Q: What is the starting design, and how does it sit?

A: It is a nanobody against a Spirosoma thioredoxin, possibly a single domain of that protein.

Target: MVTKLNYSKERKQEVLLPVLLCFMPVDAHQHLMVNNLMEQLQPKITGRIQVLKIEEIVHPGVAQSFSVNQLPCFVLVWQGIELWRQVGFPTGNLLELLEDCLAKTN

Starting nanobody: QVQLVESGGGLVQAGGSLRLSCAASGRTLIPFSMGWFRQAPGKERESVAAINLILGTTHYADSVKGRFTISRDNSKNTVYLQMNSLKPEDTAVYYCAASLRFDGVSLEEFDYWGQGTQVTVSS

Co-folded model of the target and the binder:
Amino acid sequence: MVTKLNYSKERKQEVLLPVLLCFMPVDAHQHLMVNNLMEQLQPKITGRIQVLKIEEIVHPGVAQSFSVNQLPCFVLVWQGIELWRQVGFPTGNLLELLEDCLAKTN
Amino acid sequence: QVQLVESGGGLVQAGGSLRLSCAASGRTLIPFSMGWFRQAPGKERESVAAINLILGTTHYADSVKGRFTISRDNSKNTVYLQMNSLKPEDTAVYYCAASLRFDGVSLEEFDYWGQGTQVTVSS
């Protein structure tokens, strides 16, 4: 494939969404708990934060790339920069944590 | 303040192999895609190969499929291009690039670029 067109002027206004990487636990009970948490979160962040669930079996090596050593782990990335991470289950309201983090980072 | 630095270019006979490396310098960049592009004299820069660092999926230009392999070092955000069965038409400056977009493949989707490394394939 050879790209010969310059799309820069049509794409200069594209908005990069923050991405929440959710490194899923292996334990079945914990996995269910995280899935429930994400299911509650998703409708509140659609269009504002992209969520990616990372399973080691399906996406080998990604956790290592982010220095994730303990599961679950939540990592917020925006504009190529890690803004925030949580090792283990969040103890508070995850939505509020994410929104507070994004508000402080401009 | 983020630089991509290519290495491994050089002169090689047709049929030979080279391995290019691309490493980030400065503060840590977390791209979702990395890729290799090339530009021969008098031609426009073209996509060669790209890799999604989350999904592990790869994309190759038709002209290099089966001869070139893109890969990554999971621990260092380093990307490699293994170039086998090189042809004189592969002669070009090769650029490493990084995309902050989740599915970056095309030239316009890459935000960070290296200075380039020359690959010359003699007959």

Numbering runs sequentially along each chain, without an antibody scheme. All structures and binding outcomes here are computed, not measured.

In the nanobody's CDR1, I30 lies against target F66, V77, G80 and E82, with a backbone hydrogen bond to G80, while F32 covers target V19 and V77. CDR2's I54 meets target F66. In CDR3, L100 touches target L16 and Q79, R101 forms a salt bridge with target E14, and F102 rests on target L52.

Q: The first round mutates the nanobody from L to I at both 29 and 107. Is that deleterious to binding?

A: No, it is predicted to be advantageous, and this becomes the incumbent, the design that later mutations build on. In CDR1, I29 settles against target G80, which leucine only grazes. CDR3's 107 has no lasting contact either way. The closer fit may help, but neither mutation can be credited alone.

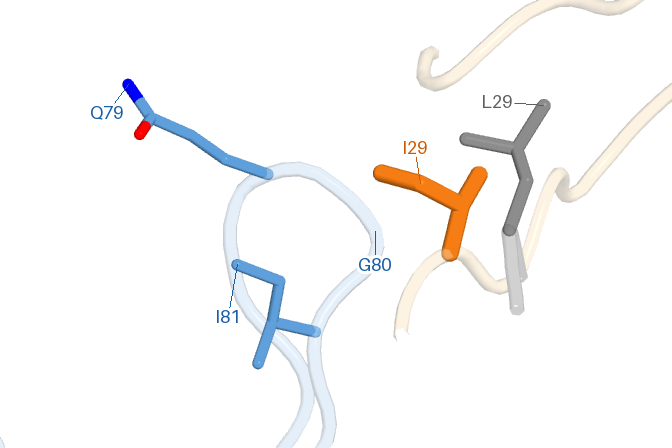
L to I at 29 near target Q79, G80 and I81, with the old side chain gray, the new one orange and target residues blue. Throughout, dashed lines are the polar contacts of just the one model drawn; some don't hold up in repeat predictions, and the text doesn't count them.

Q: Where does I to L at 54, with D to Q at 103, stand relative to the incumbent?

A: Behind it in predicted binding, with no reliable pose. Nanobody I54 normally touches target F66, whereas CDR3's D103 has no steady partner. Leucine's different branching may suit that aromatic ring less well, though the paired change leaves this uncertain.

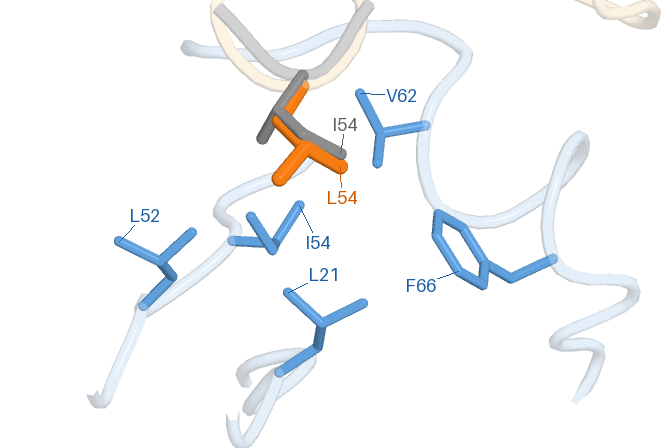
I to L at 54 among target L21, L52, I54, V62 and F66.

Q: How does predicted affinity change with R to N at 101?

A: It holds steady, so the incumbent stays. Arginine hydrogen-bonds to the backbone of target R11 and lies along E14 and L16; the shorter asparagine keeps only L16. The pose shifts and nanobody L55 gains contact with target H59, perhaps compensating.

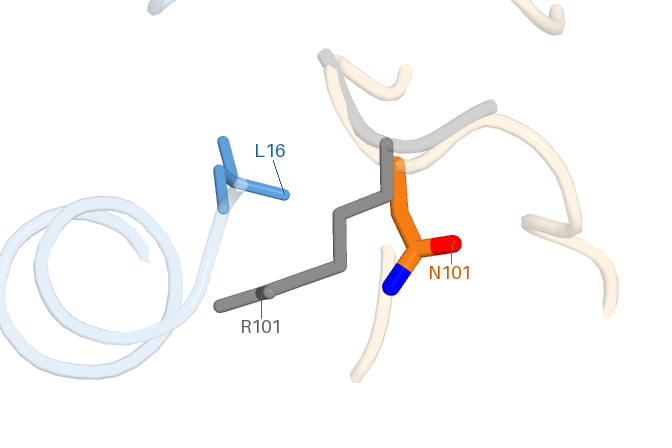
R to N at 101 beside target L16, with the old binder laid onto the new pose.

Q: Evaluate I to F at 29 with I to L at 30: better, worse or equivalent?

A: A far worse binder, as modelled, and its placement is uncertain. The original isoleucines both meet target G80, and I30 also reaches F66, V77 and E82. Extra bulk or altered branching could upset that fit.

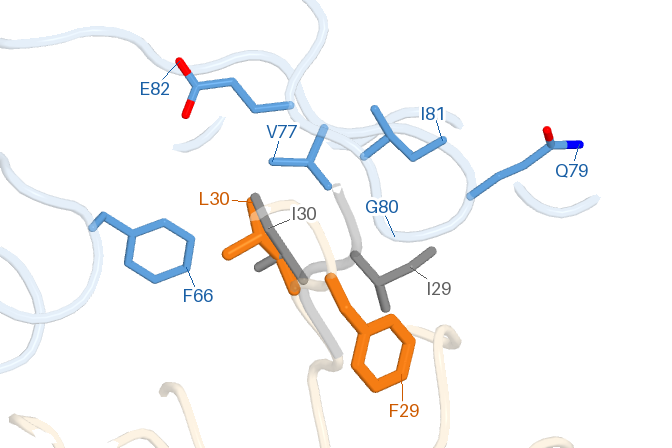
I to F at 29 and I to L at 30 near target F66, V77, G80 and E82.

Q: Would F to R at 102, with I to L at 107, improve on the incumbent?

A: No, it is a predicted setback, without a trustworthy pose. Position 107 has no steady contact to lose, while F102 sits on target L52. Putting a charge against that hydrophobic residue is the likelier cause.

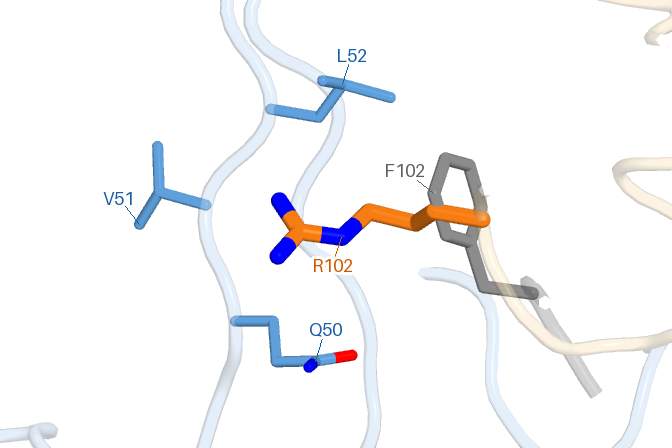
F to R at 102 beside target Q50, V51 and L52.

Q: What's the verdict on F to L at 102?

A: Very favourable: predicted binding improves greatly, making this the incumbent. Leucine keeps target L52 and adds V19. A smaller, branched side chain seems to nestle between these aliphatic strand residues better than a flat ring does.

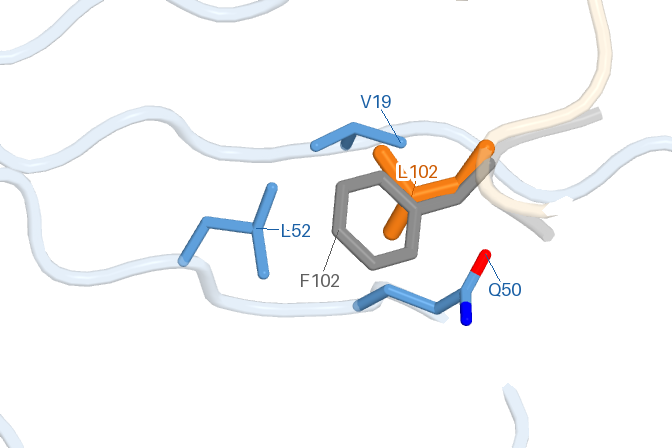
F to L at 102 with target V19, Q50 and L52.

Q: Does S to G at 106, with E to Q at 108, harm binding?

A: No, the prediction is neutral, and the pair is not kept. The pose shifts, but these CDR3 positions have little to lose: serine's faint touch on target S8 disappears, and neither residue at 108 holds a steady contact.

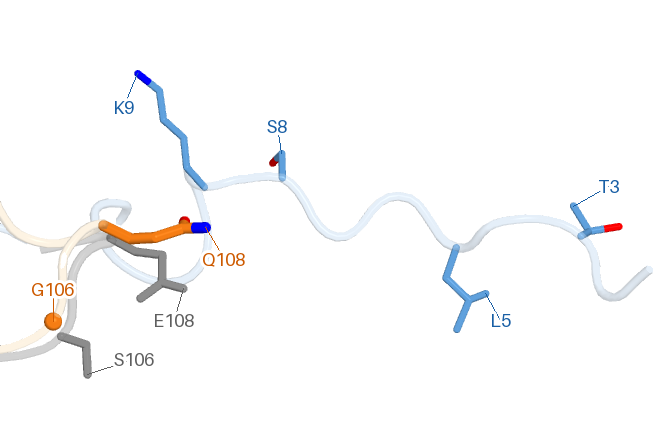
S to G at 106 and E to Q at 108 near target L5, S8 and K9.

Q: Where does F to N at 32 stand?

A: Far behind the incumbent in predicted binding, with no dependable pose. Phenylalanine covers target V19 and V77, and a small polar amide presumably cannot replace that hydrophobic surface.

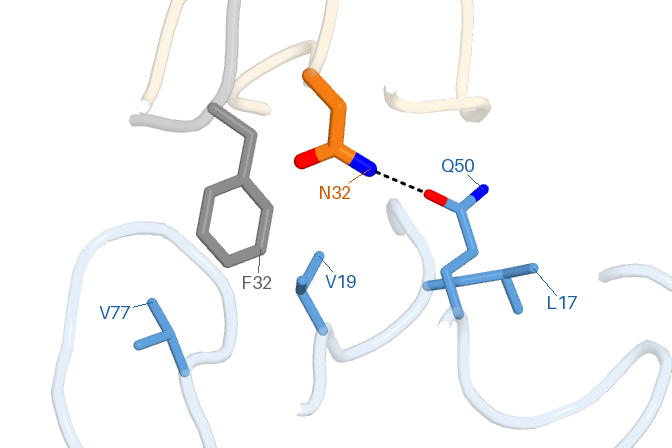
F to N at 32 near target V19 and V77.

Q: Describe the effect of I to D at 29 with I to L at 107.

A: Predicted affinity falls sharply. I29 only brushes target G80 in this incumbent; aspartate skims Q79, G80 and I81, and 107 stays out of contact. Elsewhere, nanobody N74 loses target G61 and nanobody L100 loses target L16. An unpaired charge may disturb the seating, though its effect is not isolated.

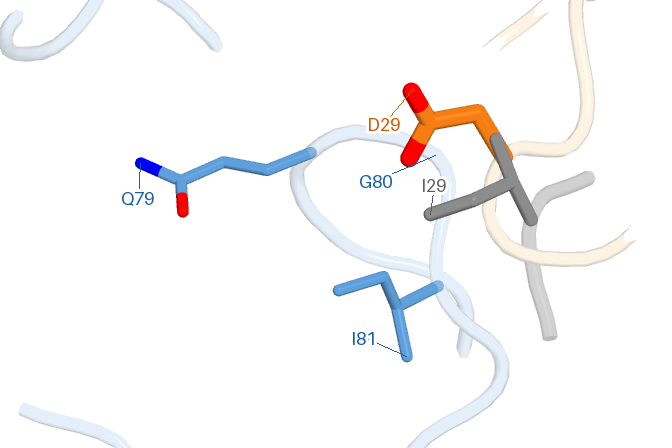
I to D at 29 beside target Q79, G80 and I81.

Q: Is I to P at 30, with I to K at 107, better, worse or equivalent?

A: Much worse, by prediction. Proline meets only target S65 and F66, and the backbone bond to G80 is gone, consistent with proline having no amide hydrogen to donate. Nanobody I29 moves onto target F66, V77 and G80 without rescuing the design. Position 107 remains unengaged.

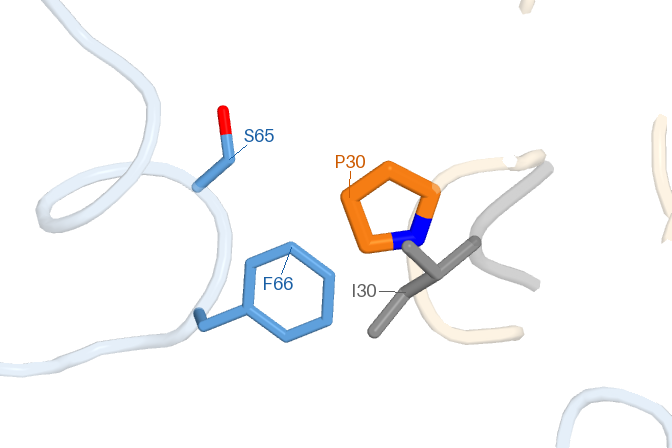
I to P at 30 by target S65 and F66, with the old binder laid onto the new pose.

Q: Would F to Y at 32 be an improvement?

A: No, it is expected to be a large setback, and no convincing pose emerges. Tyrosine adds just a hydroxyl to the ring covering target V19 and V77, which suggests this nonpolar spot offers it no hydrogen-bond partner.

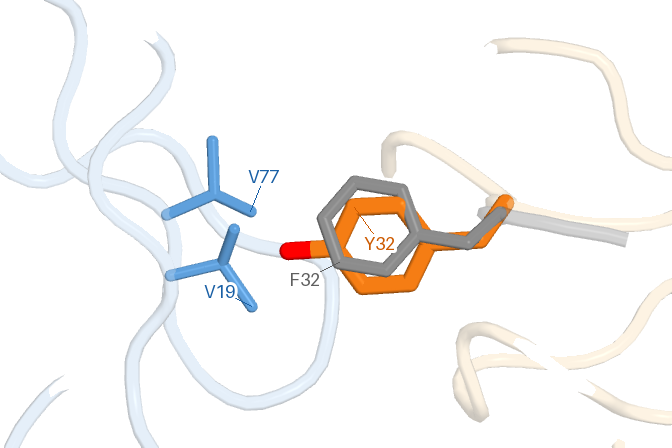
F to Y at 32 with target V19 and V77.

Q: What's the verdict on I to L at 30 alone?

A: Unfavourable, with weaker predicted binding. Leucine retains target F66, V77, E82 and the backbone bond, but no longer nestles against G80. Nanobody L102 also loses target L52, while nanobody L55 gains target H59. Shape apparently matters here even at equal size.

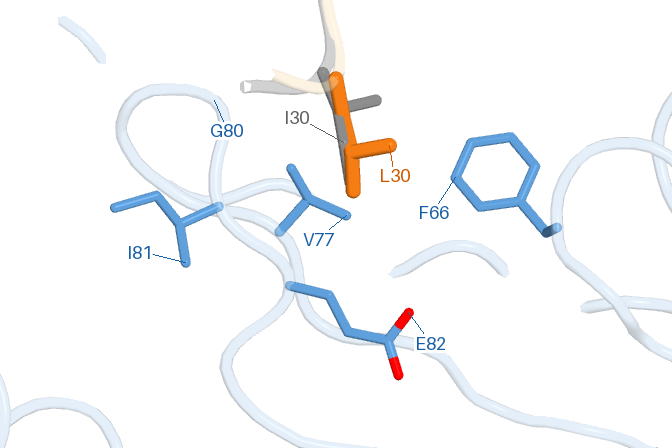
I to L at 30 among target F66, V77, G80 and E82.

Q: Is I to A at 30, with L to I at 55, deleterious?

A: Yes, severely so in the prediction, leaving the pose unresolved. Alanine probably cannot span target F66, V77 and E82 as isoleucine does. CDR2's L55 only grazes target H59, so it is the less likely culprit.

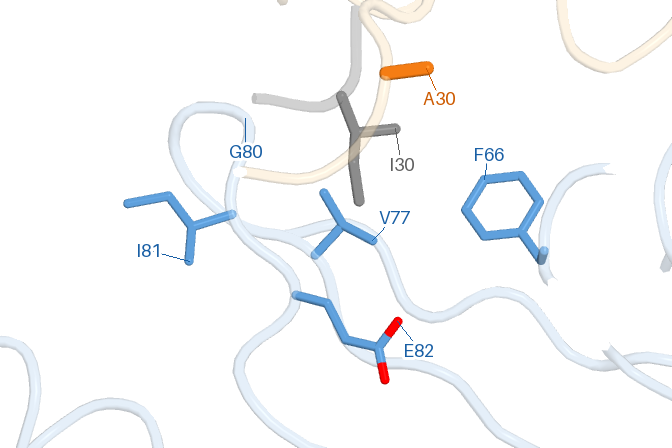
I to A at 30 near target F66, V77 and E82, with the variant laid onto the earlier design's pose.

Q: How does F to W at 32 compare with the incumbent?

A: It falls behind in predicted binding. Tryptophan keeps target V19 and V77 and adds L21, so the contacts alone do not explain the loss. It may preserve hydrophobic cover better than asparagine or tyrosine, yet be too bulky.

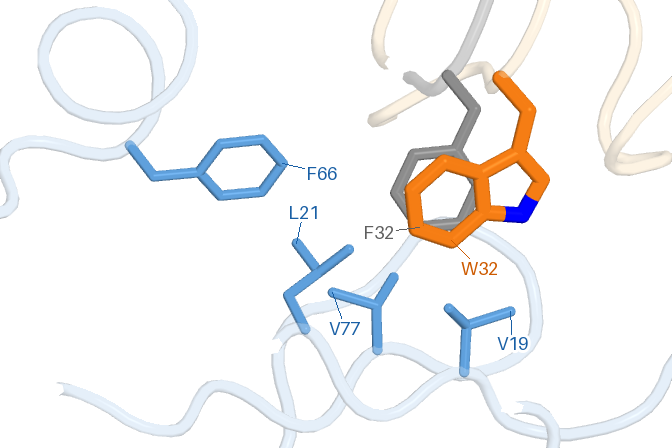
F to W at 32 with target V19, L21 and V77.

Q: What happens to predicted affinity with E to D at 108?

A: It holds steady, and glutamate stays. Neither side chain engages the target consistently, so shortening it while keeping the charge seems to matter little.

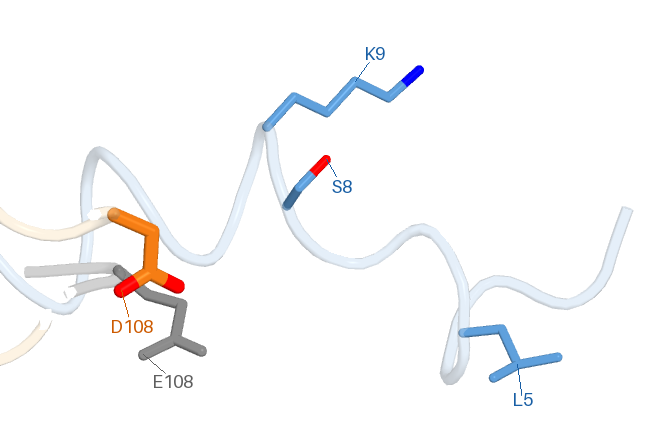
E to D at 108 near target L5, S8 and K9.

Q: Evaluate I to N at 54 together with R to Y at 101.

A: A far worse predicted binder, with no credible placement. Nanobody I54 lies against the target's own I54 and F66, while R101 here only skims target K12, E14 and L16. Making the hydrophobic contact polar is a plausible cause, but tyrosine may contribute.

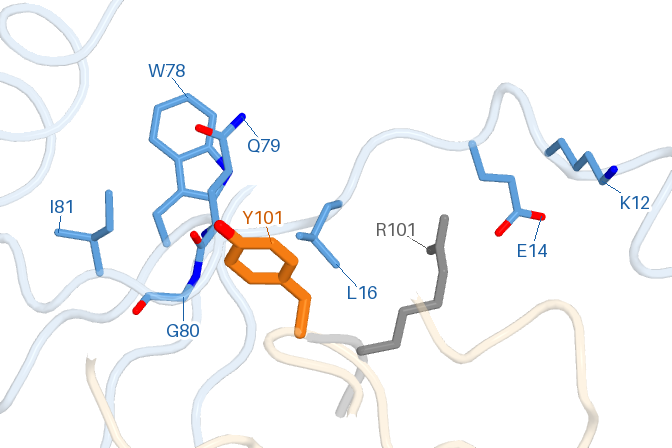
R to Y at 101 near target K12, E14 and L16, with the variant laid onto the earlier design's pose.

Q: Would swapping the incumbent for L to K at 55 help?

A: Yes, it is a predicted improvement and becomes the incumbent. Lysine, like leucine, only brushes target H59, so local contacts do not explain it. The pose shifts and nanobody R101 regains its salt bridge with target E14, suggesting an indirect benefit.

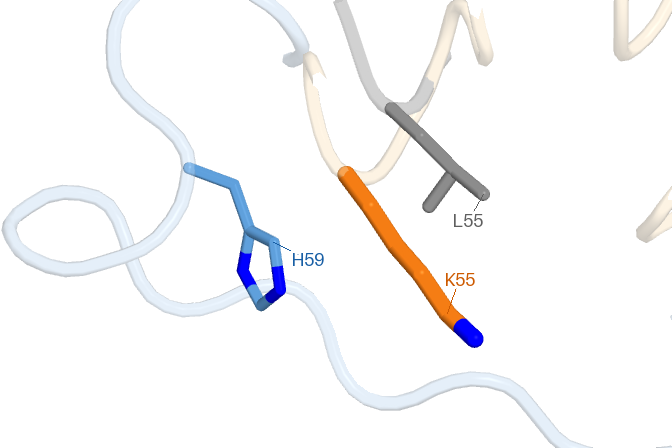
L to K at 55 beside target H59.

Q: And the verdict on D to Y at 111?

A: Unfavourable: modelled binding weakens. This CDR3 aspartate forms a salt bridge with target R11. Tyrosine lies against R11 and K12 instead, but a neutral ring seems a poor substitute for an acid beside these basic residues.

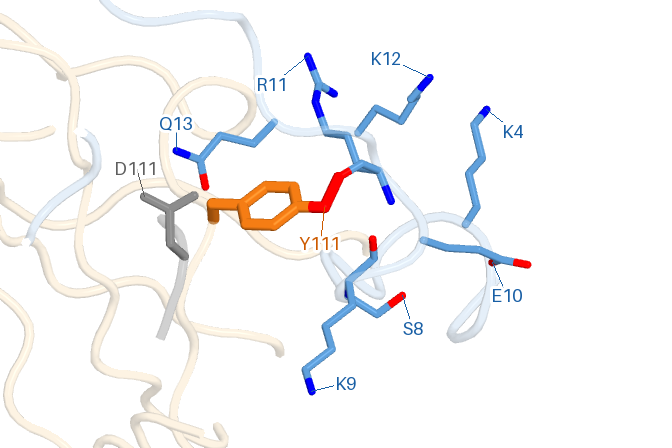
D to Y at 111 near target K9, R11 and K12.

Q: Is I to L at 29 deleterious?

A: No, it is predicted to be neutral, and isoleucine stays. Both residues just graze target G80. This reversal cautions against crediting I29 for the first round's gain, although the surrounding design now differs.

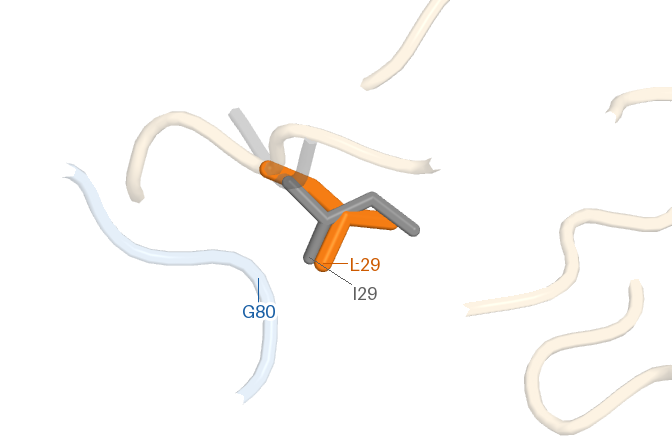
I to L at 29 beside target G80.

Q: Which design is best overall?

A: The one carrying I29, K55, L102 and I107, which is predicted to bind far better than the start and has a confidently modelled interface.

Final nanobody: QVQLVESGGGLVQAGGSLRLSCAASGRTIIPFSMGWFRQAPGKERESVAAINLIKGTTHYADSVKGRFTISRDNSKNTVYLQMNSLKPEDTAVYYCAASLRLDGVSIEEFDYWGQGTQVTVSS

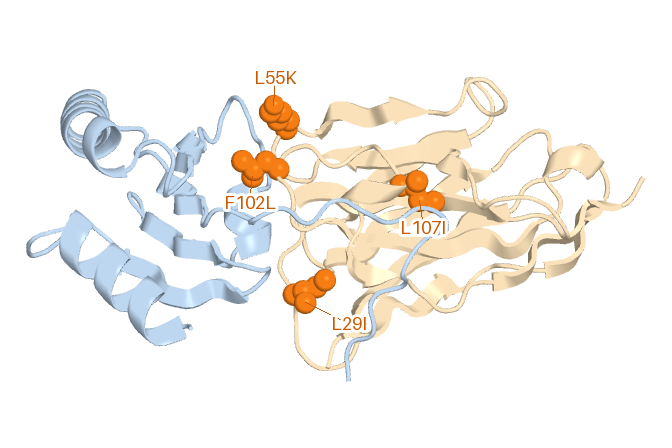
The final complex, with the target pale blue, the binder pale orange and side chains that differ from the start as orange spheres.

Q: What does this target want from a binder?

A: The predictions favor a closely fitted hydrophobic core. On the nanobody, that means isoleucine at 30 against target F66, V77 and E82, with its backbone bond to G80; phenylalanine at 32 over target V19 and V77; and leucine at 102 against target V19 and L52. Isoleucine at 54, against target L52 and F66, also looks worth keeping, though it is never changed alone.

Around that core, they favor aspartate at 111 for target R11 and lysine at 55. Nanobody R101 pairs with target E14, although asparagine does about as well in an earlier design. Position 29 accepts leucine or isoleucine, and 106 and 108 tolerate modest changes.

They disfavor polar or oversized residues at 32 and even a change of branching at 30. On evidence from paired mutations, they also argue against proline or alanine at 30, charge at 29 or 102, and a polar residue at 54.